# Reading a minibinder interface on a molybdenum-pterin binding protein

The target, a molybdenum-pterin binding protein from Oleidesulfovibrio (possibly one domain of it): METSARNTFSGTVTAVTSSAVQSEVVITTASGNQIVTTITNNSRDRLGIAVGKKATALVKAPFVMLEKAAEPSPTSARNAFAGTVTGTIADEVVTEVNGTLQDGTPVCAVITTASAKKLGVEKGAKFIFFFKAPSPILVMD

The starting binder, 63 residues long: SISIDAEEIDSDDDAEIVAAMQEFYEKYGLDFNGDSPNGDLVGYAWYDEDEDKYVIYVDSYIR

Modelled complex:
Amino acid sequence: METSARNTFSGTVTAVTSSAVQSEVVITTASGNQIVTTITNNSRDRLGIAVGKKATALVKAPFVMLEKAAEPSPTSARNAFAGTVTGTIADEVVTEVNGTLQDGTPVCAVITTASAKKLGVEKGAKFIFFFKAPSPILVMD
Amino acid sequence: SISIDAEEIDSDDDAEIVAAMQEFYEKYGLDFNGDSPNGDLVGYAWYDEDEDKYVIYVDSYIR
């Protein structure tokens, strides 16, 4: 509902893979983007997670990271999407980076201004926007 | 992996969250993305649904 998370990825649960204590949940958006999120098995059961259910992954802007590359590197991040910076809002400490993924999905990251300068973040620049699988909040319809 | 440390985030303000994460990552020598130079540690933030809180973790890749 109301949340400080700037990033919203809505779709259908297309896979659930469970270990003894945790479940990996894959949400596939209408455009075919796949969001991988890790939740506890207790949360899976409490939320009623199952293949075919509609779900939304919420990601706070500070948890979205940037990589200056044409292709995602072999990092631990399970969620990596090519995008283009559409604007920035910065003070001397932090820079909010707004972008658009290839499918038109808006994305927002908040990084240190030092990192934004080091990476060359500016309108029109291309980046990989990525976040780690444990970071999303999973909300069910 | 093995969890090395964790810190709860008490704020919904993006600037405060970034500051807390960066301070915690610096403690373990991680870069702003939470990655170590040697690939032996990783920092990330996680949402604890039961406590309705965000937690910053540093995990070790074993061996």
């Amino acid at each position: 509902m109301e949340t400080s998370a700037r990033n919203t990825f809505s779709g259908t649960v297309t896979a659930v893979t469970s270990s003894a204590v945790q479940s990996e949940v894959v949400i596939t958006t209408a455009s075919g983007n796949q969001i991988v999120t890790t939740i506890t098995n207790n949360s899976r059961d409490r939320l009623g997670i199952a293949v075919g259910k509609k779900a939304t992954a919420l990601v706070k802007a500070p948890f979205v990271m940037l990589e200056k590359a044409a292709e995602p590197s072999p990092t631990s991040a399970r969620n990596a999407f090519a995008g283009t910076v559409t604007g920035t809002i910065a003070d001397e400490v932090v820079t909010e980076v707004n972008g658009t993924l290839q499918d038109g999905t808006p994305v927002c990251a908040v990084i240190t201004t030092a990192s934004a300068k080091k990476l060359g973040v500016e309108k029109g620049a291309k980046f990989i926007f990525f976040f780690k699988a444990p970071s999303p909040i999973l909300v069910m319809d | 992996s093995i969890s090395i440390d964790a810190e709860e985030i008490d704020s919904d303000d993006d600037a405060e969250i970034v500051a807390a994460m960066q301070e915690f990552y610096e403690k373990y020598g991680l870069d702003f993305n939470g990655d170590s130079p040697n690939g032996d540690l990783v920092g990330y933030a996680w949402y604890d649904e039961d406590e309705d809180k965000y937690v910053i973790y540093v995990d070790s890749y074993i061996r």

The target's site combines nonpolar residues, including P62, F63, V94, V110, P134 and I137, with the positive charges of R46, K60 and K132. The binder meets it mainly with its first helix, its second strand and nearby loops.

All structures and outcomes here come from comparing computed models, and none is measured. Each candidate is built on the running best and judged against it.

## V to L at position 18, F to E at 32, W to Y at 46

How does the starting design take these three substitutions?

Prediction: They are strongly beneficial, and this candidate becomes the running best. Helix residue L18 keeps valine's packing against target P62, V94 and V110 and also reaches I111 and T112, plausibly through its extra length. Loop residue E32 trades packing for a hydrogen bond to target S115, while strand residue Y46 only grazes target P134. Binder D12 and D14 also gain contacts with target K60. No single substitution can claim the gain.

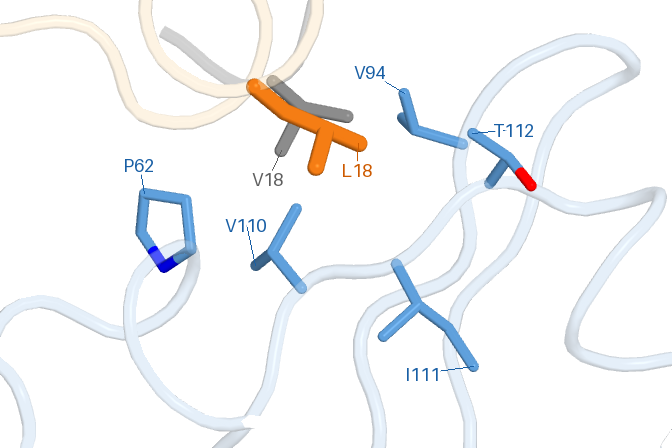
V to L at position 18 beside target P62, V94, V110, I111 and T112, with the old side chain gray, the new one orange and the target blue. These views use one predicted model apiece and draw its polar contacts as dashes; some don't hold up in repeat predictions, and the text doesn't count them.

## D to N at position 12, D to H at 14, Y to L at 61

What follows from replacing two aspartates and a tyrosine?

Prediction: The set is strongly deleterious. The model cannot place the binder reliably. Both aspartates form salt bridges with target K60 in the running best, so lost charge is a likelier cause than losing binder Y61, which hardly meets the target.

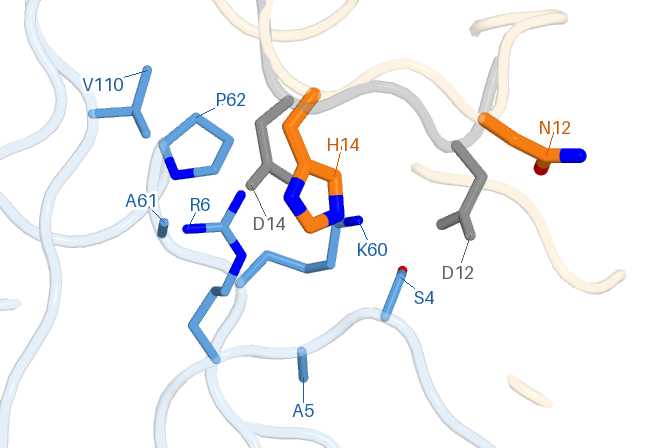
D to N at position 12 and D to H at 14, overlaid on the earlier pose near target S4 and K60.

## L to P at position 18, M to F at 21

How does the helix respond to two rings?

Prediction: The effect is strongly deleterious, leaving no dependable pose. Proline lacks the backbone NH a helix needs, and a rigid phenylalanine may not fit where binder M21 rests against target F63.

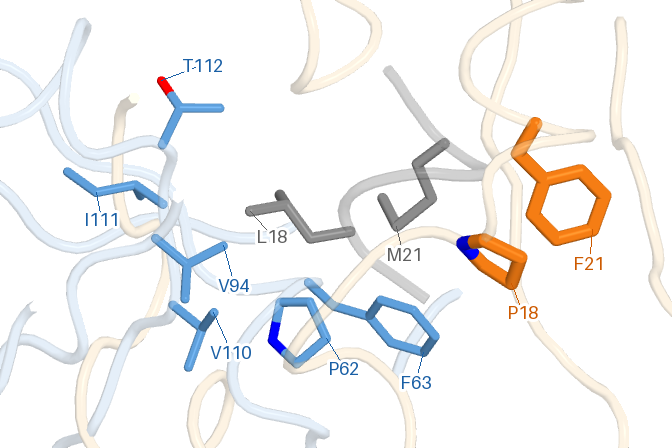
L to P at position 18 and M to F at 21, overlaid on the earlier pose near target P62, F63 and V110.

## G to A at position 43, A to I at 45

What does extra bulk do in the second strand?

Prediction: It is strongly deleterious, and the pose becomes uncertain. The backbones of binder G43 and A45 hydrogen-bond to target K132 and S135, respectively. Larger side chains may disturb that close approach.

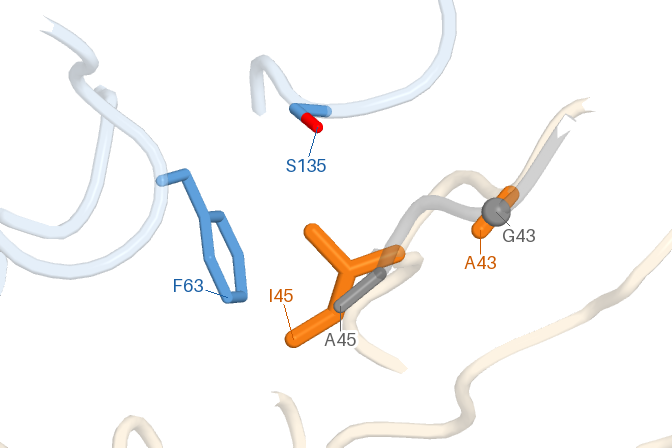
G to A at position 43 and A to I at 45, overlaid on the earlier pose near target F63 and S135.

## L to I at position 18, E to Q at 32, Y to W at 61

How do three conservative substitutions fare?

Prediction: Together they are strongly deleterious, with no reliable placement. Isoleucine branches nearer the backbone and may fit leucine's patch poorly. Glutamine drops a charge, though it could still hydrogen-bond to target S115. The cause remains unresolved.

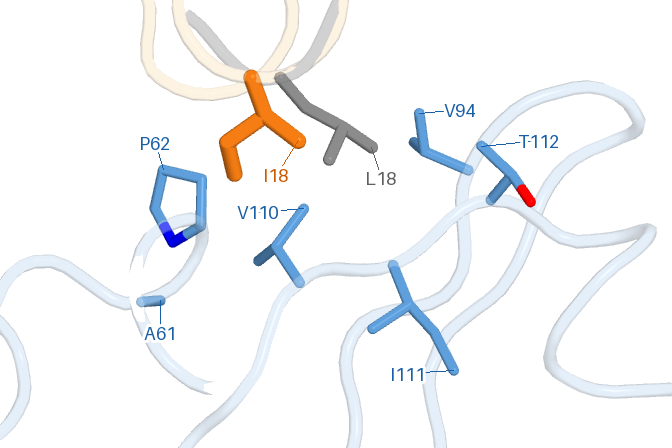
L to I at position 18, overlaid on the earlier pose near target P62, V94 and V110.

## D to N at position 12, G to L at 34, Y to W at 46

What if tryptophan returns alongside two loop substitutions?

Prediction: The result is strongly deleterious, and the binder's position is unclear. N12 cannot form a salt bridge with target K60, and leucine may strain the loop where binder G34 hydrogen-bonds to target K132. The starting design accommodates W46, making it a weaker suspect.

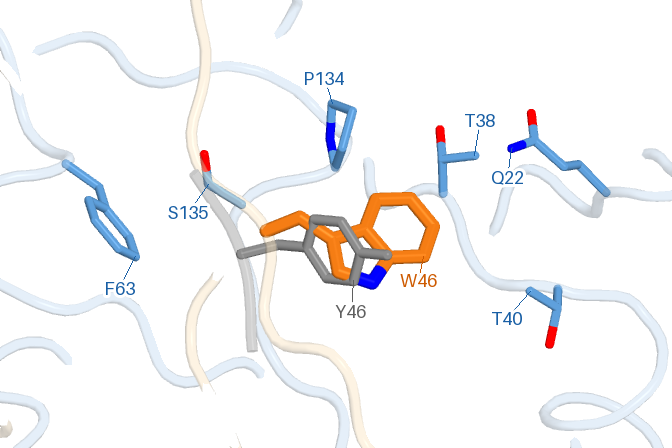
Y to W at position 46, with target F63, P134 and S135.

## I to S at position 17, L to F at 18

What happens when one helix residue shrinks and its neighbor grows?

Prediction: The pair is strongly deleterious. Binder F18 keeps all of leucine's partners, but small, polar S17 gives up the packing against target P62 and F63. Binder D12 also loses its bonds to target S4 and K60. New contacts elsewhere apparently do not compensate.

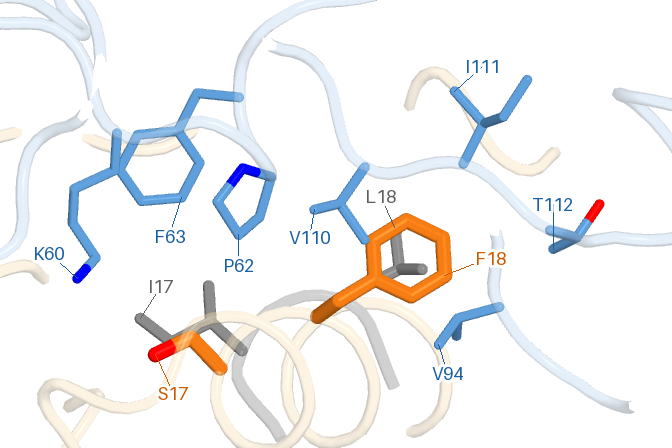
I to S at position 17 and L to F at 18, with target P62, F63 and V110.

## L to A at position 18, G to A at 43, Y to A at 46

What do three alanines do?

Prediction: They are strongly deleterious, and no trustworthy pose emerges. Binder A18 probably underfills the patch around target V110, while A43 adds a methyl group where the backbone approaches target K132.

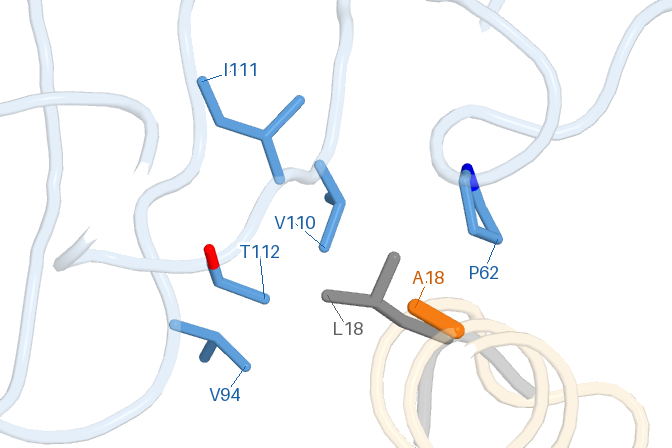
L to A at position 18, overlaid on the earlier pose near target P62, V94 and V110.

## D to N at position 35, A to M at 45, Y to R at 54

How does a more positive binder fare?

Prediction: This one is strongly deleterious, with its placement in doubt. Binder N35 cannot keep the salt bridge to target K132. In the third strand, arginine replaces a ring lying against target K60 and F63, and may repel that lysine. Binder M45 could also crowd target F63.

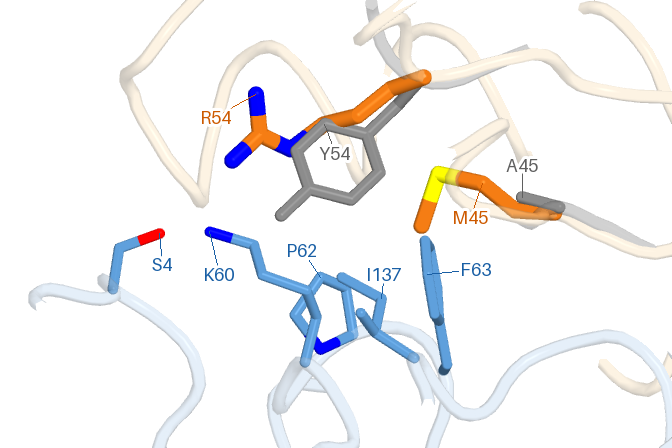
Y to R at position 54 and A to M at 45, overlaid on the earlier pose near target K60 and F63.

## I to V at position 17, Y to D at 47

What comes of two smaller side chains?

Prediction: A strongly deleterious change, without a settled pose. Valine offers less surface to target P62 and F63, and charged aspartate seems a poor substitute for the ring against target I137.

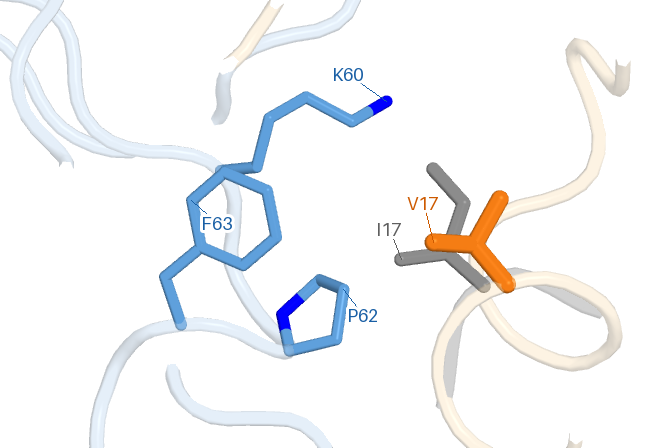
I to V at position 17, overlaid on the earlier pose near target K60, P62 and F63.

## E to A at position 16, A to V at 19

What does a less polar helix bring?

Prediction: The pair is beneficial, and both substitutions carry forward in the running best. Binder position 16 has no lasting target contact before or after, and V19 merely brushes target V93. Binder V42 shifts from target K132 to S76. These contacts do not explain the gain, although alanine generally favors helices.

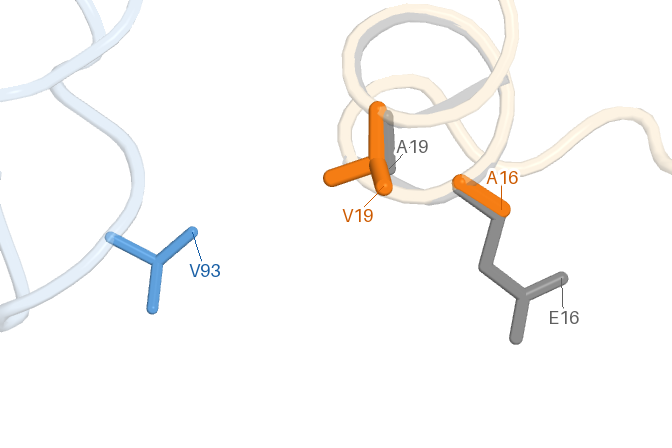
E to A at position 16 and A to V at 19, with target V93.

## D to S at position 12, L to A at 18, E to I at 49

How does the running best take two truncations and an isoleucine?

Prediction: The combination is strongly deleterious. Binder S12 keeps the backbone hydrogen bond to target K60 but loses the salt bridge. A18 reaches only target V110, and loop residue I49 cannot pair with target R46. Both charge pairing and packing appear to suffer.

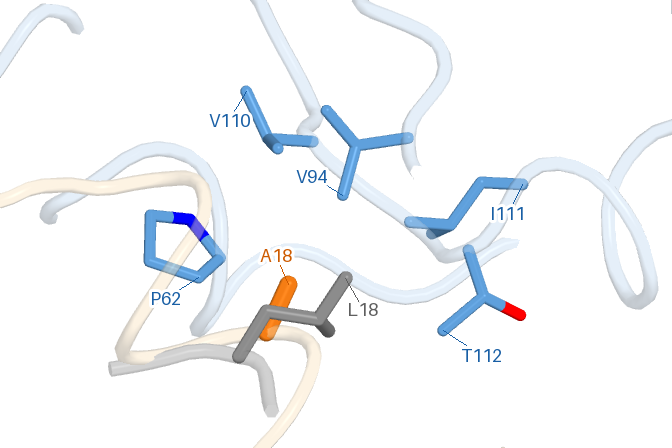
L to A at position 18, with target P62, V94, V110, I111 and T112.

## Y to S at position 44, E to L at 49, Y to W at 54

What if one ring goes, another grows and an acid turns nonpolar?

Prediction: The net effect is strongly deleterious. Binder W54 adds contact with target I137, but S44 loses the packing against target K132 and P134, and L49 forfeits the salt bridge to target R46. The losses presumably dominate.

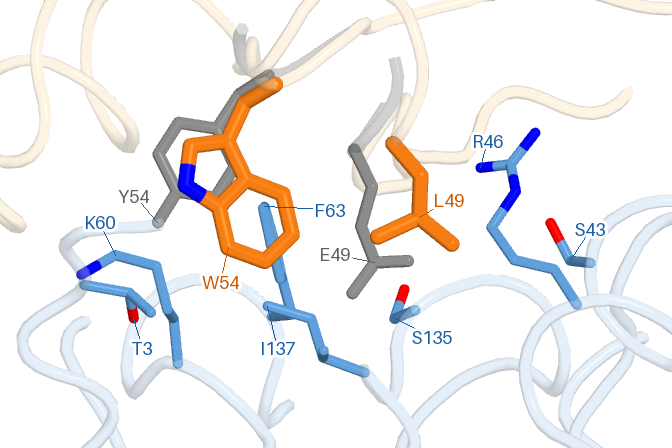
Y to W at position 54 and E to L at 49, with target R46, K60, F63 and I137.

## L to V at position 18, V to N at 42, A to I at 45

What does restoring valine do in this company?

Prediction: The candidate is strongly deleterious. Binder V18 no longer reaches target T112, although N42 gains hydrogen bonds to target S76 and K132. Binder I45 keeps alanine's contacts, but I17 and M21 leave target F63, perhaps displaced by the added bulk.

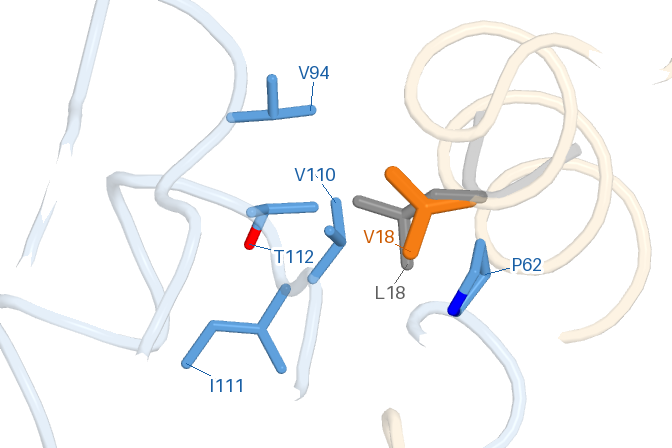
L to V at position 18, with target P62, V94, V110, I111 and T112.

## D to R at position 14, Y to E at 44, Y to F at 46

How do a charge reversal and two strand substitutions fare?

Prediction: They are strongly deleterious, and the model finds no convincing arrangement. Binder R14 would face target K60 with a like charge, while E44 removes a ring from target P134. Binder F46 is chemically the mildest change.

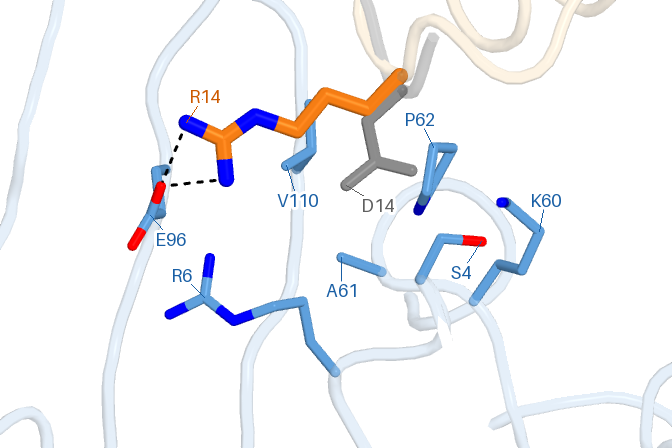
D to R at position 14, with target R6, K60 and P62.

## L to M at position 18, Y to F at 44, E to Q at 49

What follows when each residue becomes a close relative?

Prediction: The outcome is strongly deleterious. Binder M18 retains leucine's partners, but F44 loses target K132 and keeps only P134. Neutral Q49 exchanges the salt bridge with target R46 for packing on I137. Similar shape seems insufficient here.

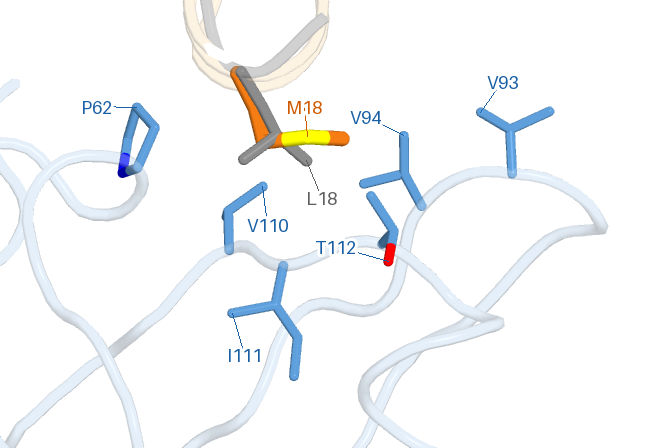
L to M at position 18, with target P62, V94, V110 and T112.

## D to N at position 12, Y to N at 54

What do two asparagines do?

Prediction: They are deleterious, though less severely than the preceding candidate. Binder N12 only skims target S4 and K60, and D14 loses its salt bridge too. Binder N54 and I17 both lose target F63, suggesting a loosening across this corner.

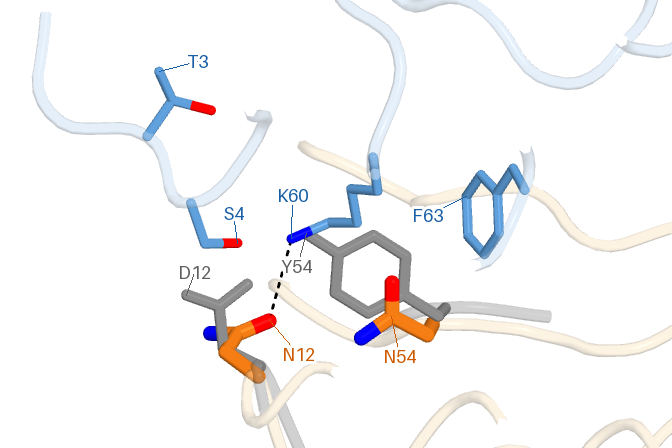
D to N at position 12 and Y to N at 54, with target S4, K60 and F63.

## D to H at position 14, Y to I at 46

What happens with histidine in the helix and isoleucine in the strand?

Prediction: The pair is strongly deleterious, leaving the pose unresolved. Histidine lacks the negative charge that pairs with target K60, and isoleucine may cover target P134 less well than a flat ring.

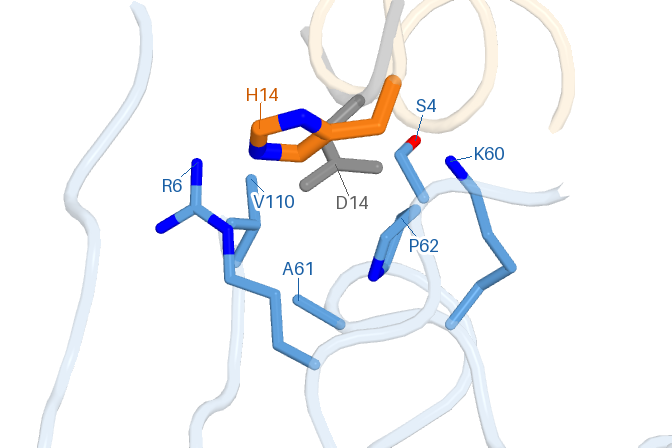
D to H at position 14, overlaid on the earlier pose near target R6, K60 and P62.

## What this target wants from a binder

The overall best carries V to L at position 18, F to E at 32, W to Y at 46, E to A at 16 and A to V at 19. It is predicted to be far better than the start, with a confidently modelled interface.

Its sequence: SISIDAEEIDSDDDAAILVAMQEFYEKYGLDENGDSPNGDLVGYAYYDEDEDKYVIYVDSYIR

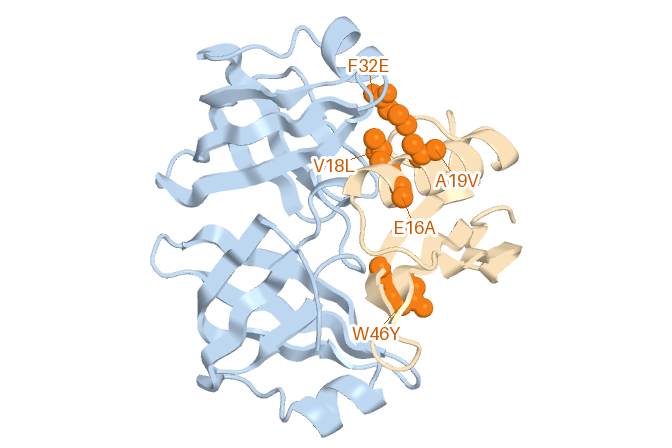
The final complex, with the target pale blue, the binder pale orange and the changed side chains as orange spheres.

Every candidate combines substitutions, so preferences at single positions are inferences. The predictions favor a nonpolar helix face, with binder I17 and M21 against target P62 and F63, and L18 spanning the patch from P62 to T112. In the second strand, they favor small binder residues G43 and A45, whose backbones bond to the target. They also favor tyrosines at binder positions 44 and 46 against target P134, at 47 against I137, and at 54 against K60 and F63.

Around this core, the predictions favor acids facing the target's positive charges: binder D12 and D14 for K60, E32 for K118, D35 for K132, and D50 and E49 for R46. They argue against neutralizing or reversing these charges, shrinking the helix's packing residues, putting proline in that helix or crowding the strand.